# Side-chain substitutions in a minibinder against a KilA-N domain protein

## The starting design and its interface

The target was a KilA-N DNA-binding domain-containing protein from Bacilli, possibly a single domain of it, and the starting design was a 63-residue, three-helix minibinder. All structures and binding effects described here were computed, and none was measured.

Target sequence: MKMEYNGTKVLTTKQLAKFFDADMARIYAIFYRHKEIFKEGKDYFLLTKKDIAAWSESPHLPSLKYVSLLYLWTEHGAFKFAQSFKGLRAWQGYSNCICHFCGTPEEKKLLNNLYEKLARKAAEQC

Starting design: MTPEEIFLDAFRRISAARTEEEAIEVGQEFLRGLDRAEGEIREKSLLTLLLERNYQAWKRRQQ

Backbone model:
């Protein structure tokens, strides 16, 4: 499910939690503990009830019917959450988020070509 | 260091890792390095996916 808000690809908190193998409470705890590093409009959008009603994607999310406030997380926001997790969870959680944001056939082909180029380059400097 | 240079360093270190813990620590250092580096978020995101691919390849070789 690829969603956009104001032309920017976004994730719900539920999706973000799933990708980091955490629950929503953990995501909110990290956010509020480190709120000063998260910028509204860059790392997340905070939608009021009116914003949700006006949002073109809201009909695809029936659980939003009675929601009064909604956080939508951007690629920048997901990257910042990765900084707050440790070990494999941080790394793989962010990778899962990026797979959600990226996925056109053209992007996948670019990734494959880039991987082979960079792997070869890494080997040459040894 | 540029994002590409940070990636290449991490790629080599994961490839040479002796334990899974060592490889995972390299991944953490990689993310911290990208956070400090100048660069577009999409470039950082793509490099992260590529390092994950390298880690999975490394992990398969440990069997």
């Amino acid at each position: 499910m690829k969603m956009e808000y104001n032309g920017t690809k976004v994730l719900t908190t539920k999706q973000l939690a799933k990708f980091f193998d955490a629950d929503m409470a953990r995501i909110y705890a990290i956010f509020y503990r480190h709120k000063e590093i998260f910028k509204e409009g860059k790392d997340y959008f905070l939608l009021t009830k009116k914003d949700i009603a006006a949002w073109s994607e809201s009909p695809h999310l029936p659980s939003l019917k009675y929601v009064s406030l909604l956080y939508l997380w951007t690629e920048h926001g997901a990257f910042k959450f990765a900084q707050s997790f440790k070990g494999l969870r941080a790394w793989q959680g962010y990778s899962n988020c990026i797979c959600h944001f990226c996925g056109t056939p053209e992007e996948k082909k670019l990734l494959n070509n880039l991987y082979e180029k960079l792997a070869r380059k890494a080997a040459e400097q040894c | 260091m540029t994002p590409e240079e940070i990636f290449l360093d991490a790629f080599r270190r994961i490839s040479a890792a002796r334990t899974e813990e060592e490889a995972i620590e390299v991944g953490q250092e990689f993310l911290r390095g990208l956070d400090r580096a100048e660069g577009e978020i999409r470039e950082k995101s793509l490099l992260t996916l590529l390092l994950e691919r390298n880690y999975q390849a490394w992990k398969r070789r440990q069997q």

Binder helix 1 lay against the target's Y115, L118, A119 and A122, with a salt bridge from binder E4 to target K121. Helix 2 covered the target's F79, the K86–G87 loop and W91. Helix 3 crossed the site, reaching target residues from E75 through Y94 and I98 to L111 and Y115.

Each mutant was made from, and compared with, the best design up to that point, called the working design. Substitutions always refer to the binder, and residues numbered 75 or higher belong to the target.

## The surfaces around target W91 and L118

The I24V mutant's predicted grip on the target was about as tight as the starting design's. In helix 2, valine reached target G87 and L88 just as isoleucine had, suggesting that the extra carbon contributed little. The starting design was retained.

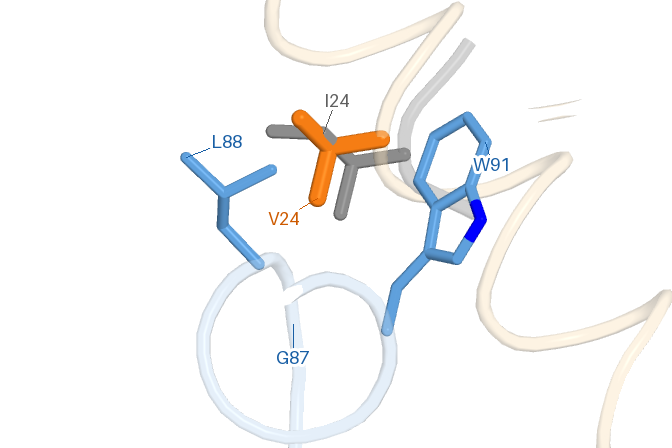
Binder I24V near target G87, L88 and W91, with the old side chain in gray, the new one in orange and target residues in blue. Each close-up shows one of several predicted models, with close polar atoms joined by dashes; the discussion ignores those that don't recur across predictions.

For G27L with L49M, predicted affinity went up. Glycine 27 in helix 2 had scarcely reached target W91, whereas leucine rested against its ring. In helix 3, methionine 49 kept the contacts with I98 and L111 and exchanged S95 for C102. Binder F30 and T48 also came against W91, while E52 lost its hydrogen bond to Q92. Fuller burial of the tryptophan was a plausible cause, although neither substitution was tested alone. This mutant became the working design.

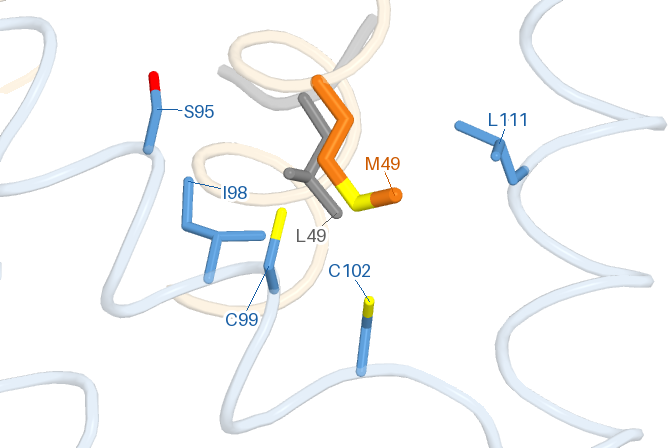
Binder L49M among target S95, I98, C99, C102 and L111.

With E4I, L27R and L51F, the predicted strength of binding shrank sharply, and no reliable complex was obtained. E4 had supplied the salt bridge to K121, and both leucines had lain against W91. The lost ion pair, a charge beside the tryptophan or crowding by phenylalanine could each have contributed. The mutant was discarded.

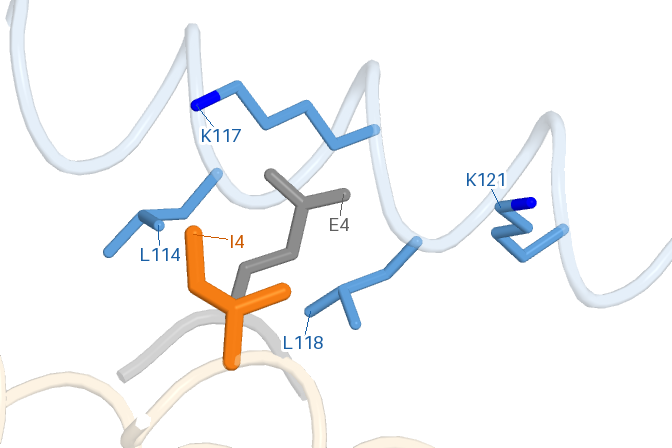
Binder E4I beside target L114, K117, L118 and K121.

The L8F/I41S mutant's modelled grip was far looser, and its position on the target was uncertain. L8 in helix 1 had touched K121, and I41 in helix 3 had lain against E75, H76 and F79. A small, polar serine would probably cover that patch poorly, but its effect could not be separated from that of L8F. Neither was kept.

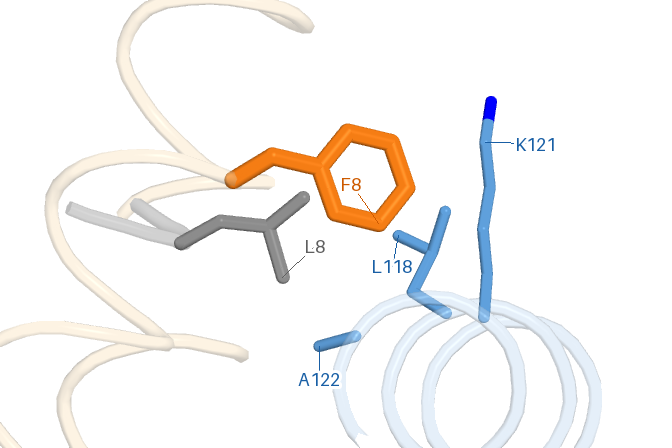
Binder L8F near target L118, K121 and A122.

## Helix 3 and its neighbours

For E52A, predicted affinity fell steeply. In the working design, glutamate 52 both touched W91 and formed a hydrogen bond with it. Alanine kept the contact but lost the bond, which suggested that a polar partner for W91 mattered here. Glutamate was retained.

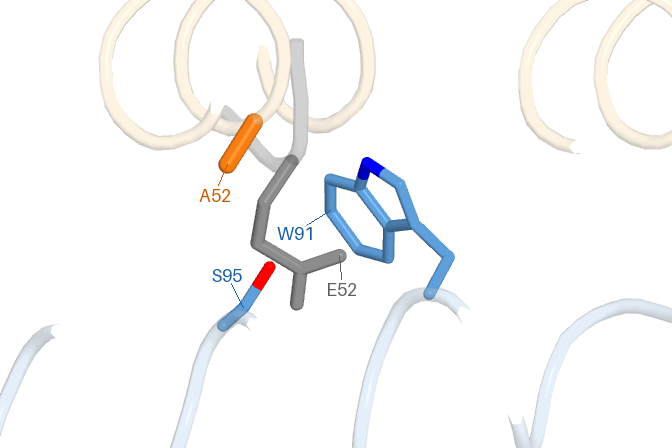
Binder E52A beside target W91 and S95.

With R42K, L50Q and L51H, the computed strength of binding dropped greatly, and the binder could not be placed with confidence. R42 had only grazed E107, but L50 had met L111, L114 and Y115, and L51 had met W91. Putting polar groups against two largely nonpolar surfaces may have been costly. The set was rejected.

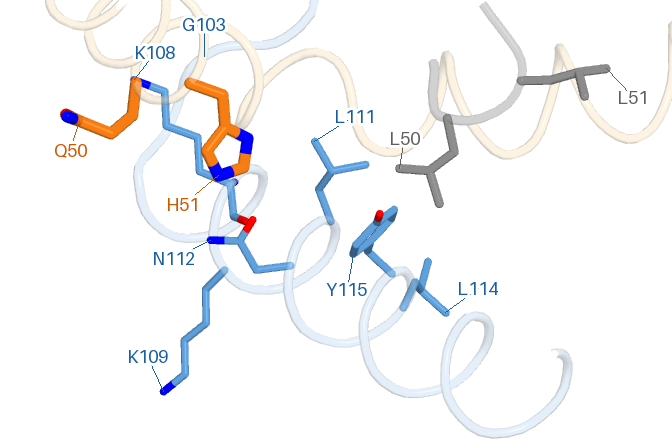
Binder L50Q and L51H, overlaid on the earlier design's pose, with target residues including L111, N112, L114 and Y115.

The E20W/E52M mutant's predicted grip was much looser, with no dependable binding mode. E20 in helix 2 had been marginal to the interface, near L88. Methionine at 52, like alanine, was poorly suited to replace the hydrogen bond to W91, although the bulky tryptophan at 20 may also have interfered. The working design was unchanged.

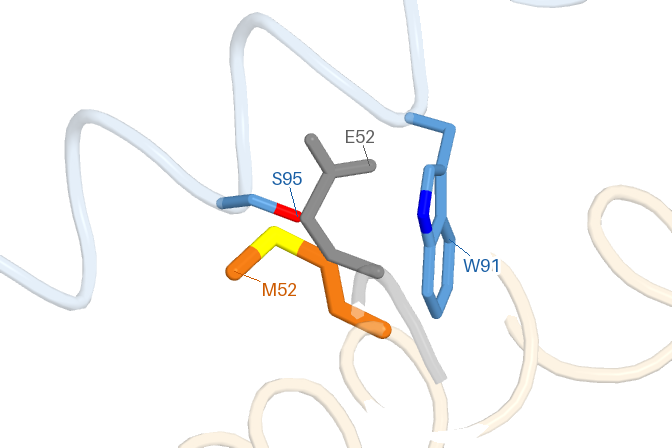
Binder E52M near target W91 and S95.

For I24V, K44F and E52N together, predicted affinity rose. Valine 24 again preserved the contacts with G87 and L88, and asparagine 52 kept the hydrogen bond to W91 without carrying a charge. Lysine 44 had hardly reached Y94, whereas phenylalanine settled against target F79. This aromatic pairing was a plausible but unisolated source of the gain, which came despite the loss of binder S45's hydrogen bond to Y94. All three substitutions were carried forward.

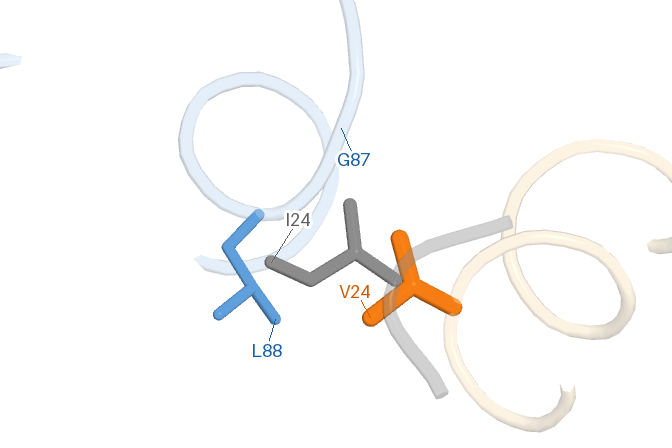
Binder I24V against target G87 and L88.

With Y55H, the predicted strength of binding declined. Tyrosine 55, toward the end of helix 3, had leaned on L88, while histidine only brushed L88 and W91. The smaller, more polar ring probably covered the leucine less well, and tyrosine was kept.

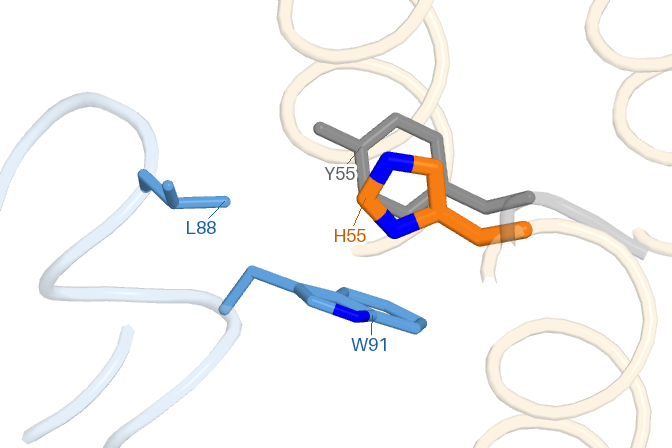
Binder Y55H near target L88 and W91.

## Helix 1 and the patch around target F79

The F11W mutant's modelled grip was neither appreciably tighter nor looser. Tryptophan met the same Y115, A119 and A122 as phenylalanine, and the S45–Y94 hydrogen bond reappeared elsewhere. This helix 1 site seemed to accept a larger ring without rewarding it, so the substitution was not adopted.

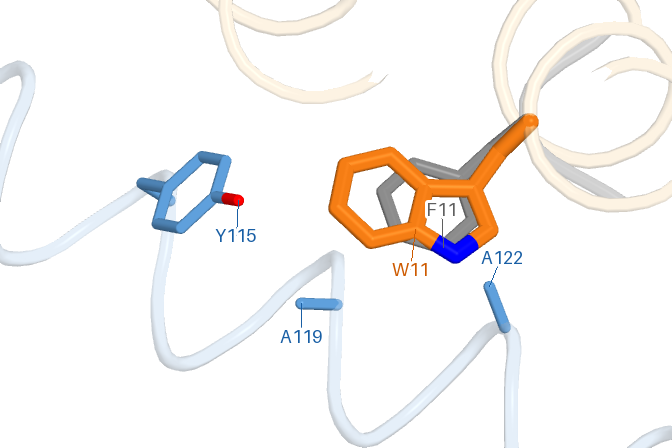
Binder F11W against target Y115, A119 and A122.

For L8F, I41K and Y55H, predicted affinity was far down, and the complex could not be modelled reliably. The original residues had contacted K121 and A122 (L8), E75, H76 and F79 (I41), and L88 (Y55). Y55H had already been unfavourable alone, and lysine at 41 would have brought a charge next to F79. The mutant was dropped.

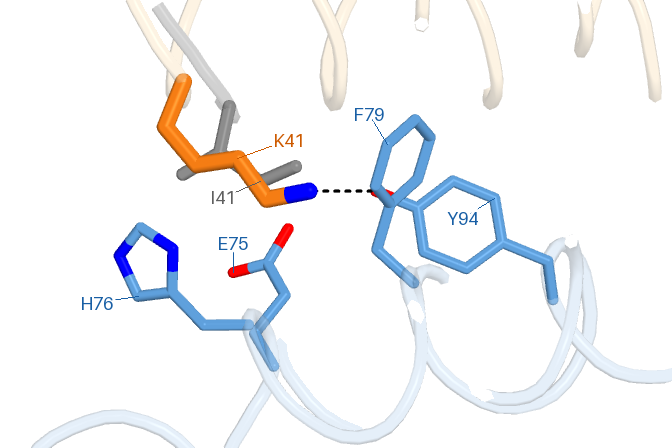
Binder I41K near target E75, H76, F79 and Y94.

With F7L, the computed strength of binding persisted at about the same level. Leucine took over the contact with L118, while binder F11 gained L118 and lost A122, and E4 slipped off L118. An aromatic ring appeared unnecessary at position 7, but with no clear gain the working design stood.

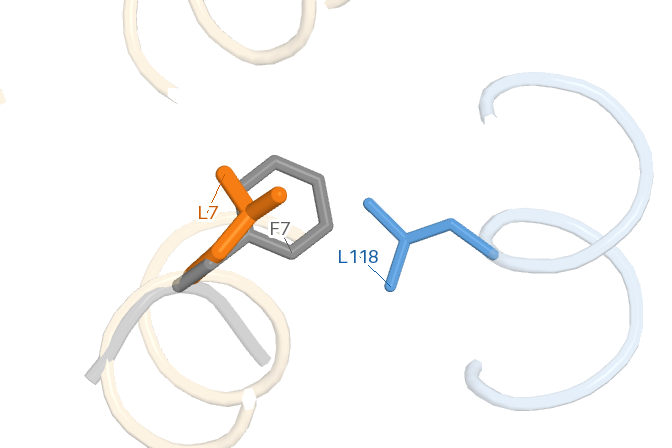
Binder F7L beside target L118.

The I41Y/T48D mutant's predicted grip was far weaker, and no trustworthy placement emerged. T48 had sat among W91, Y94 and I98, where a carboxylate would probably be costly to bury. Tyrosine may also have been too large for the space I41 had filled by E75, H76 and F79. Both were rejected.

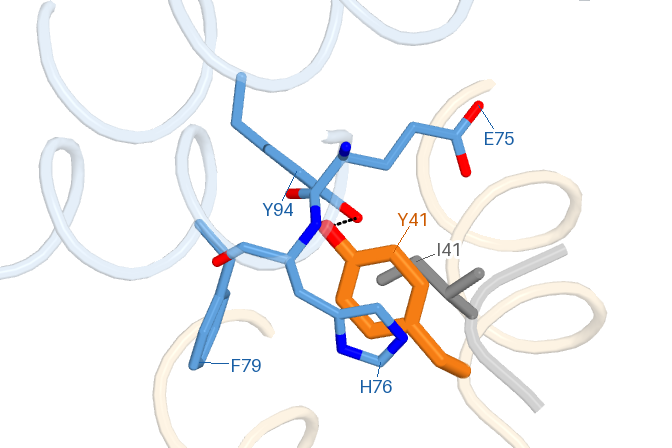
Binder I41Y with target E75, H76, F79 and Y94.

For I41Y with M49F, predicted affinity again fell heavily, leaving the binding mode unresolved. Flexible M49 had fitted against I98 and L111, where a rigid ring might not. The recurrence of I41Y cast suspicion on it, although it was never tested alone. The pair was not kept.

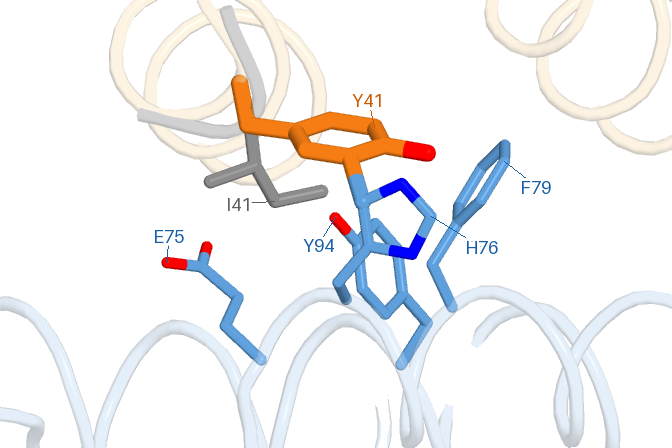
Binder I41Y beside target E75, H76, F79 and Y94.

## Helix 2 and the adjoining contacts

With L31F and F44N, the predicted strength of binding shrank markedly. Phenylalanine 31 still met W91 and Y94, but the backbone hydrogen bond from this position to Q83 was gone. Asparagine 44 made only glancing contact with F79, consistent with a need for nonpolar cover there. The S45–Y94 hydrogen bond returned without rescuing the mutant, which was discarded.

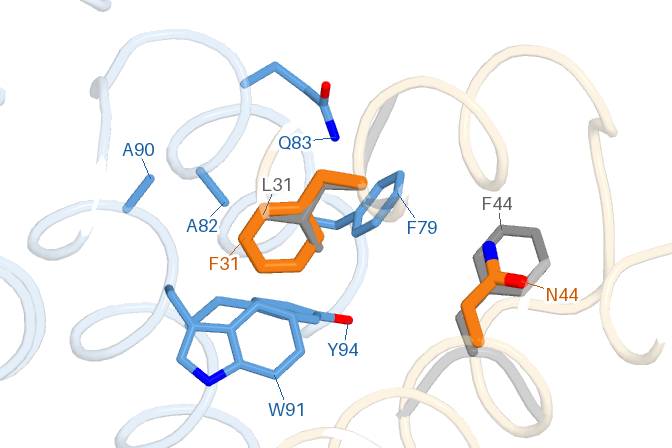
Binder L31F and F44N among target F79, A82, Q83, A90, W91 and Y94.

The D35Y mutant's modelled grip was tighter than before. Tyrosine contacted F79 and Q83, as aspartate had, but a broad, neutral ring presumably suited the phenylalanine better than a carboxylate did. The S45–Y94 hydrogen bond formed, and the backbone bond from binder L31 to Q83 was lost. This mutant became the working design.

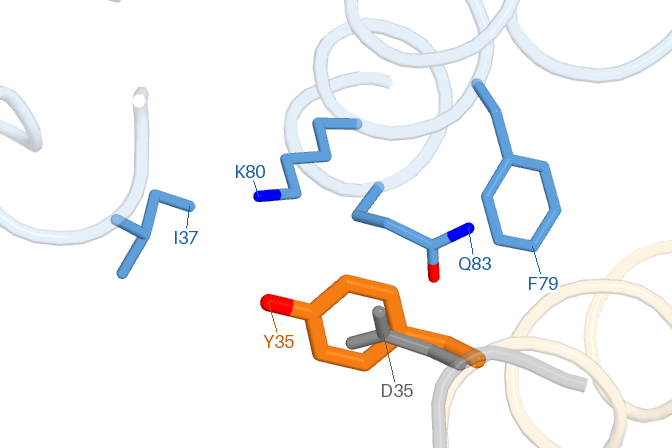
Binder D35Y near target I37, F79, K80 and Q83.

For Q28V, R32I and F44W, predicted affinity dropped steeply, and the binder's placement was doubtful. Valine could not reproduce Q28's hydrogen bond to the G87 backbone, whereas R32 had only skimmed Q83 and K86. Two β-branched residues might also have strained helix 2, and tryptophan might have overfilled F44's site against F79. None was retained.

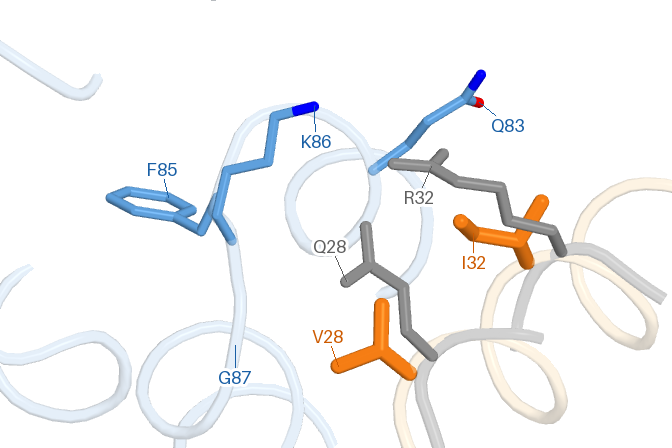
Binder Q28V and R32I along target Q83, F85, K86 and G87.

## The surface from target E107 to A122

With R42L and L50A, the predicted strength of binding grew. In helix 3, leucine 42 gave up arginine's salt bridges to E75 and E107, and alanine 50 kept Y115 but lost L111 and L114. The S45–Y94 hydrogen bond also disappeared. These losses did not explain the gain, but new contacts arose between binder Y35 and K80, L46 and L110, and L47 and L114. Smaller side chains may have let the helix settle differently. Both substitutions entered the working design.

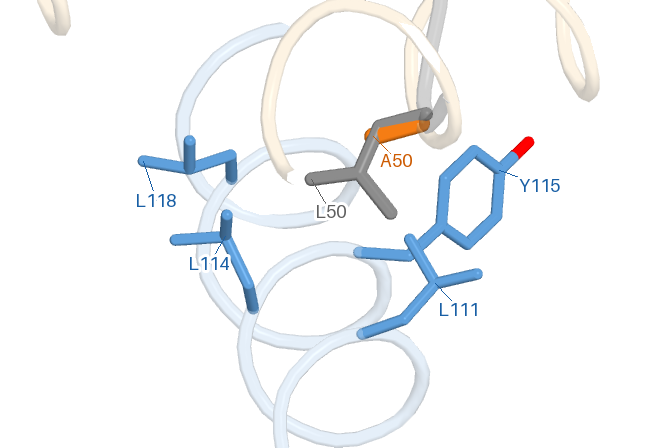
Binder L50A near target L111, L114, Y115 and L118.

The F7Y/L8Y/L34S mutant's predicted grip was far looser. Both tyrosines preserved their predecessors' contacts, and Y8 added a hydrogen bond to the L118 backbone. Binder E4 and N54 also gained polar contacts with K117 and Y115, respectively. However, F11 lost Y115 and A119, R12 lost its hydrogen bond to the A122 backbone, and serine 34 in helix 2 left F79 almost untouched. The new polar contacts apparently did not compensate, and the mutant was rejected.

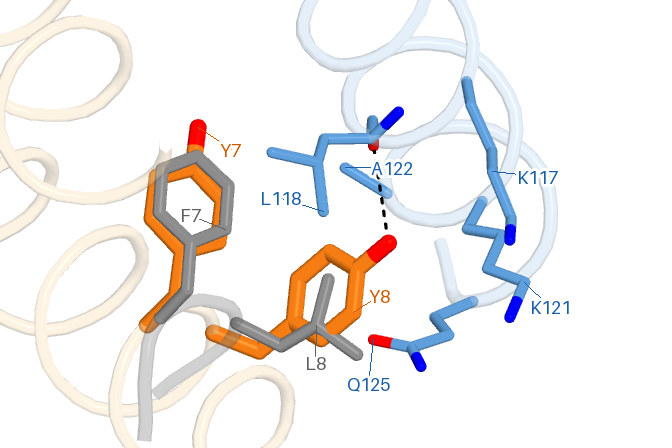
Binder L8Y and F7Y beside target K117, L118, K121, A122 and Q125.

## The resulting design and the target's preferences

The best design overall carried I24V, G27L, D35Y, R42L, K44F, L49M, L50A and E52N. It was predicted to bind far better than the starting design, with a confidently modelled interface.

Final design: MTPEEIFLDAFRRISAARTEEEAVEVLQEFLRGLYRAEGEILEFSLLTMALNRNYQAWKRRQQ

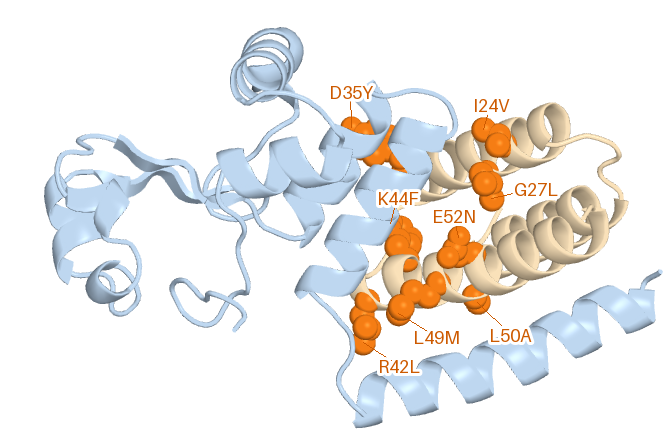
The whole final complex, with the target in pale blue, the binder in pale orange and side chains that differ from the start as orange spheres.

The predictions favoured nonpolar cover of the target's W91 and F79. Around W91, this came from binder L27, F30, L31, T48 and L51, alongside a hydrogen-bonding residue at 52, either glutamate or asparagine. Around F79, it came from L34, Y35, I41 and F44. Y35 was the only substitution shown to help on its own, and every mutant that replaced I41 fared much worse, though always with other changes present.

Elsewhere, the favoured design placed methionine 49 against I98 and L111, tyrosine 55 against L88, and glutamine 28 by the G87 backbone. Helix 1 presented hydrophobic side chains to the Y115–A122 surface, accepting leucine or phenylalanine at 7 and either phenylalanine or tryptophan at 11. Position 24 took valine or isoleucine, and leucine 42 with alanine 50 was preferred to the larger original pair despite the lost salt bridges.

The predictions argued most directly against alanine at 52 and histidine at 55. Less certainly, because the evidence came from combined substitutions, they disfavoured aromatic residues at 8 and 41, and polar or charged replacements at 27, 34, 41, 44, 48, 50 and 51.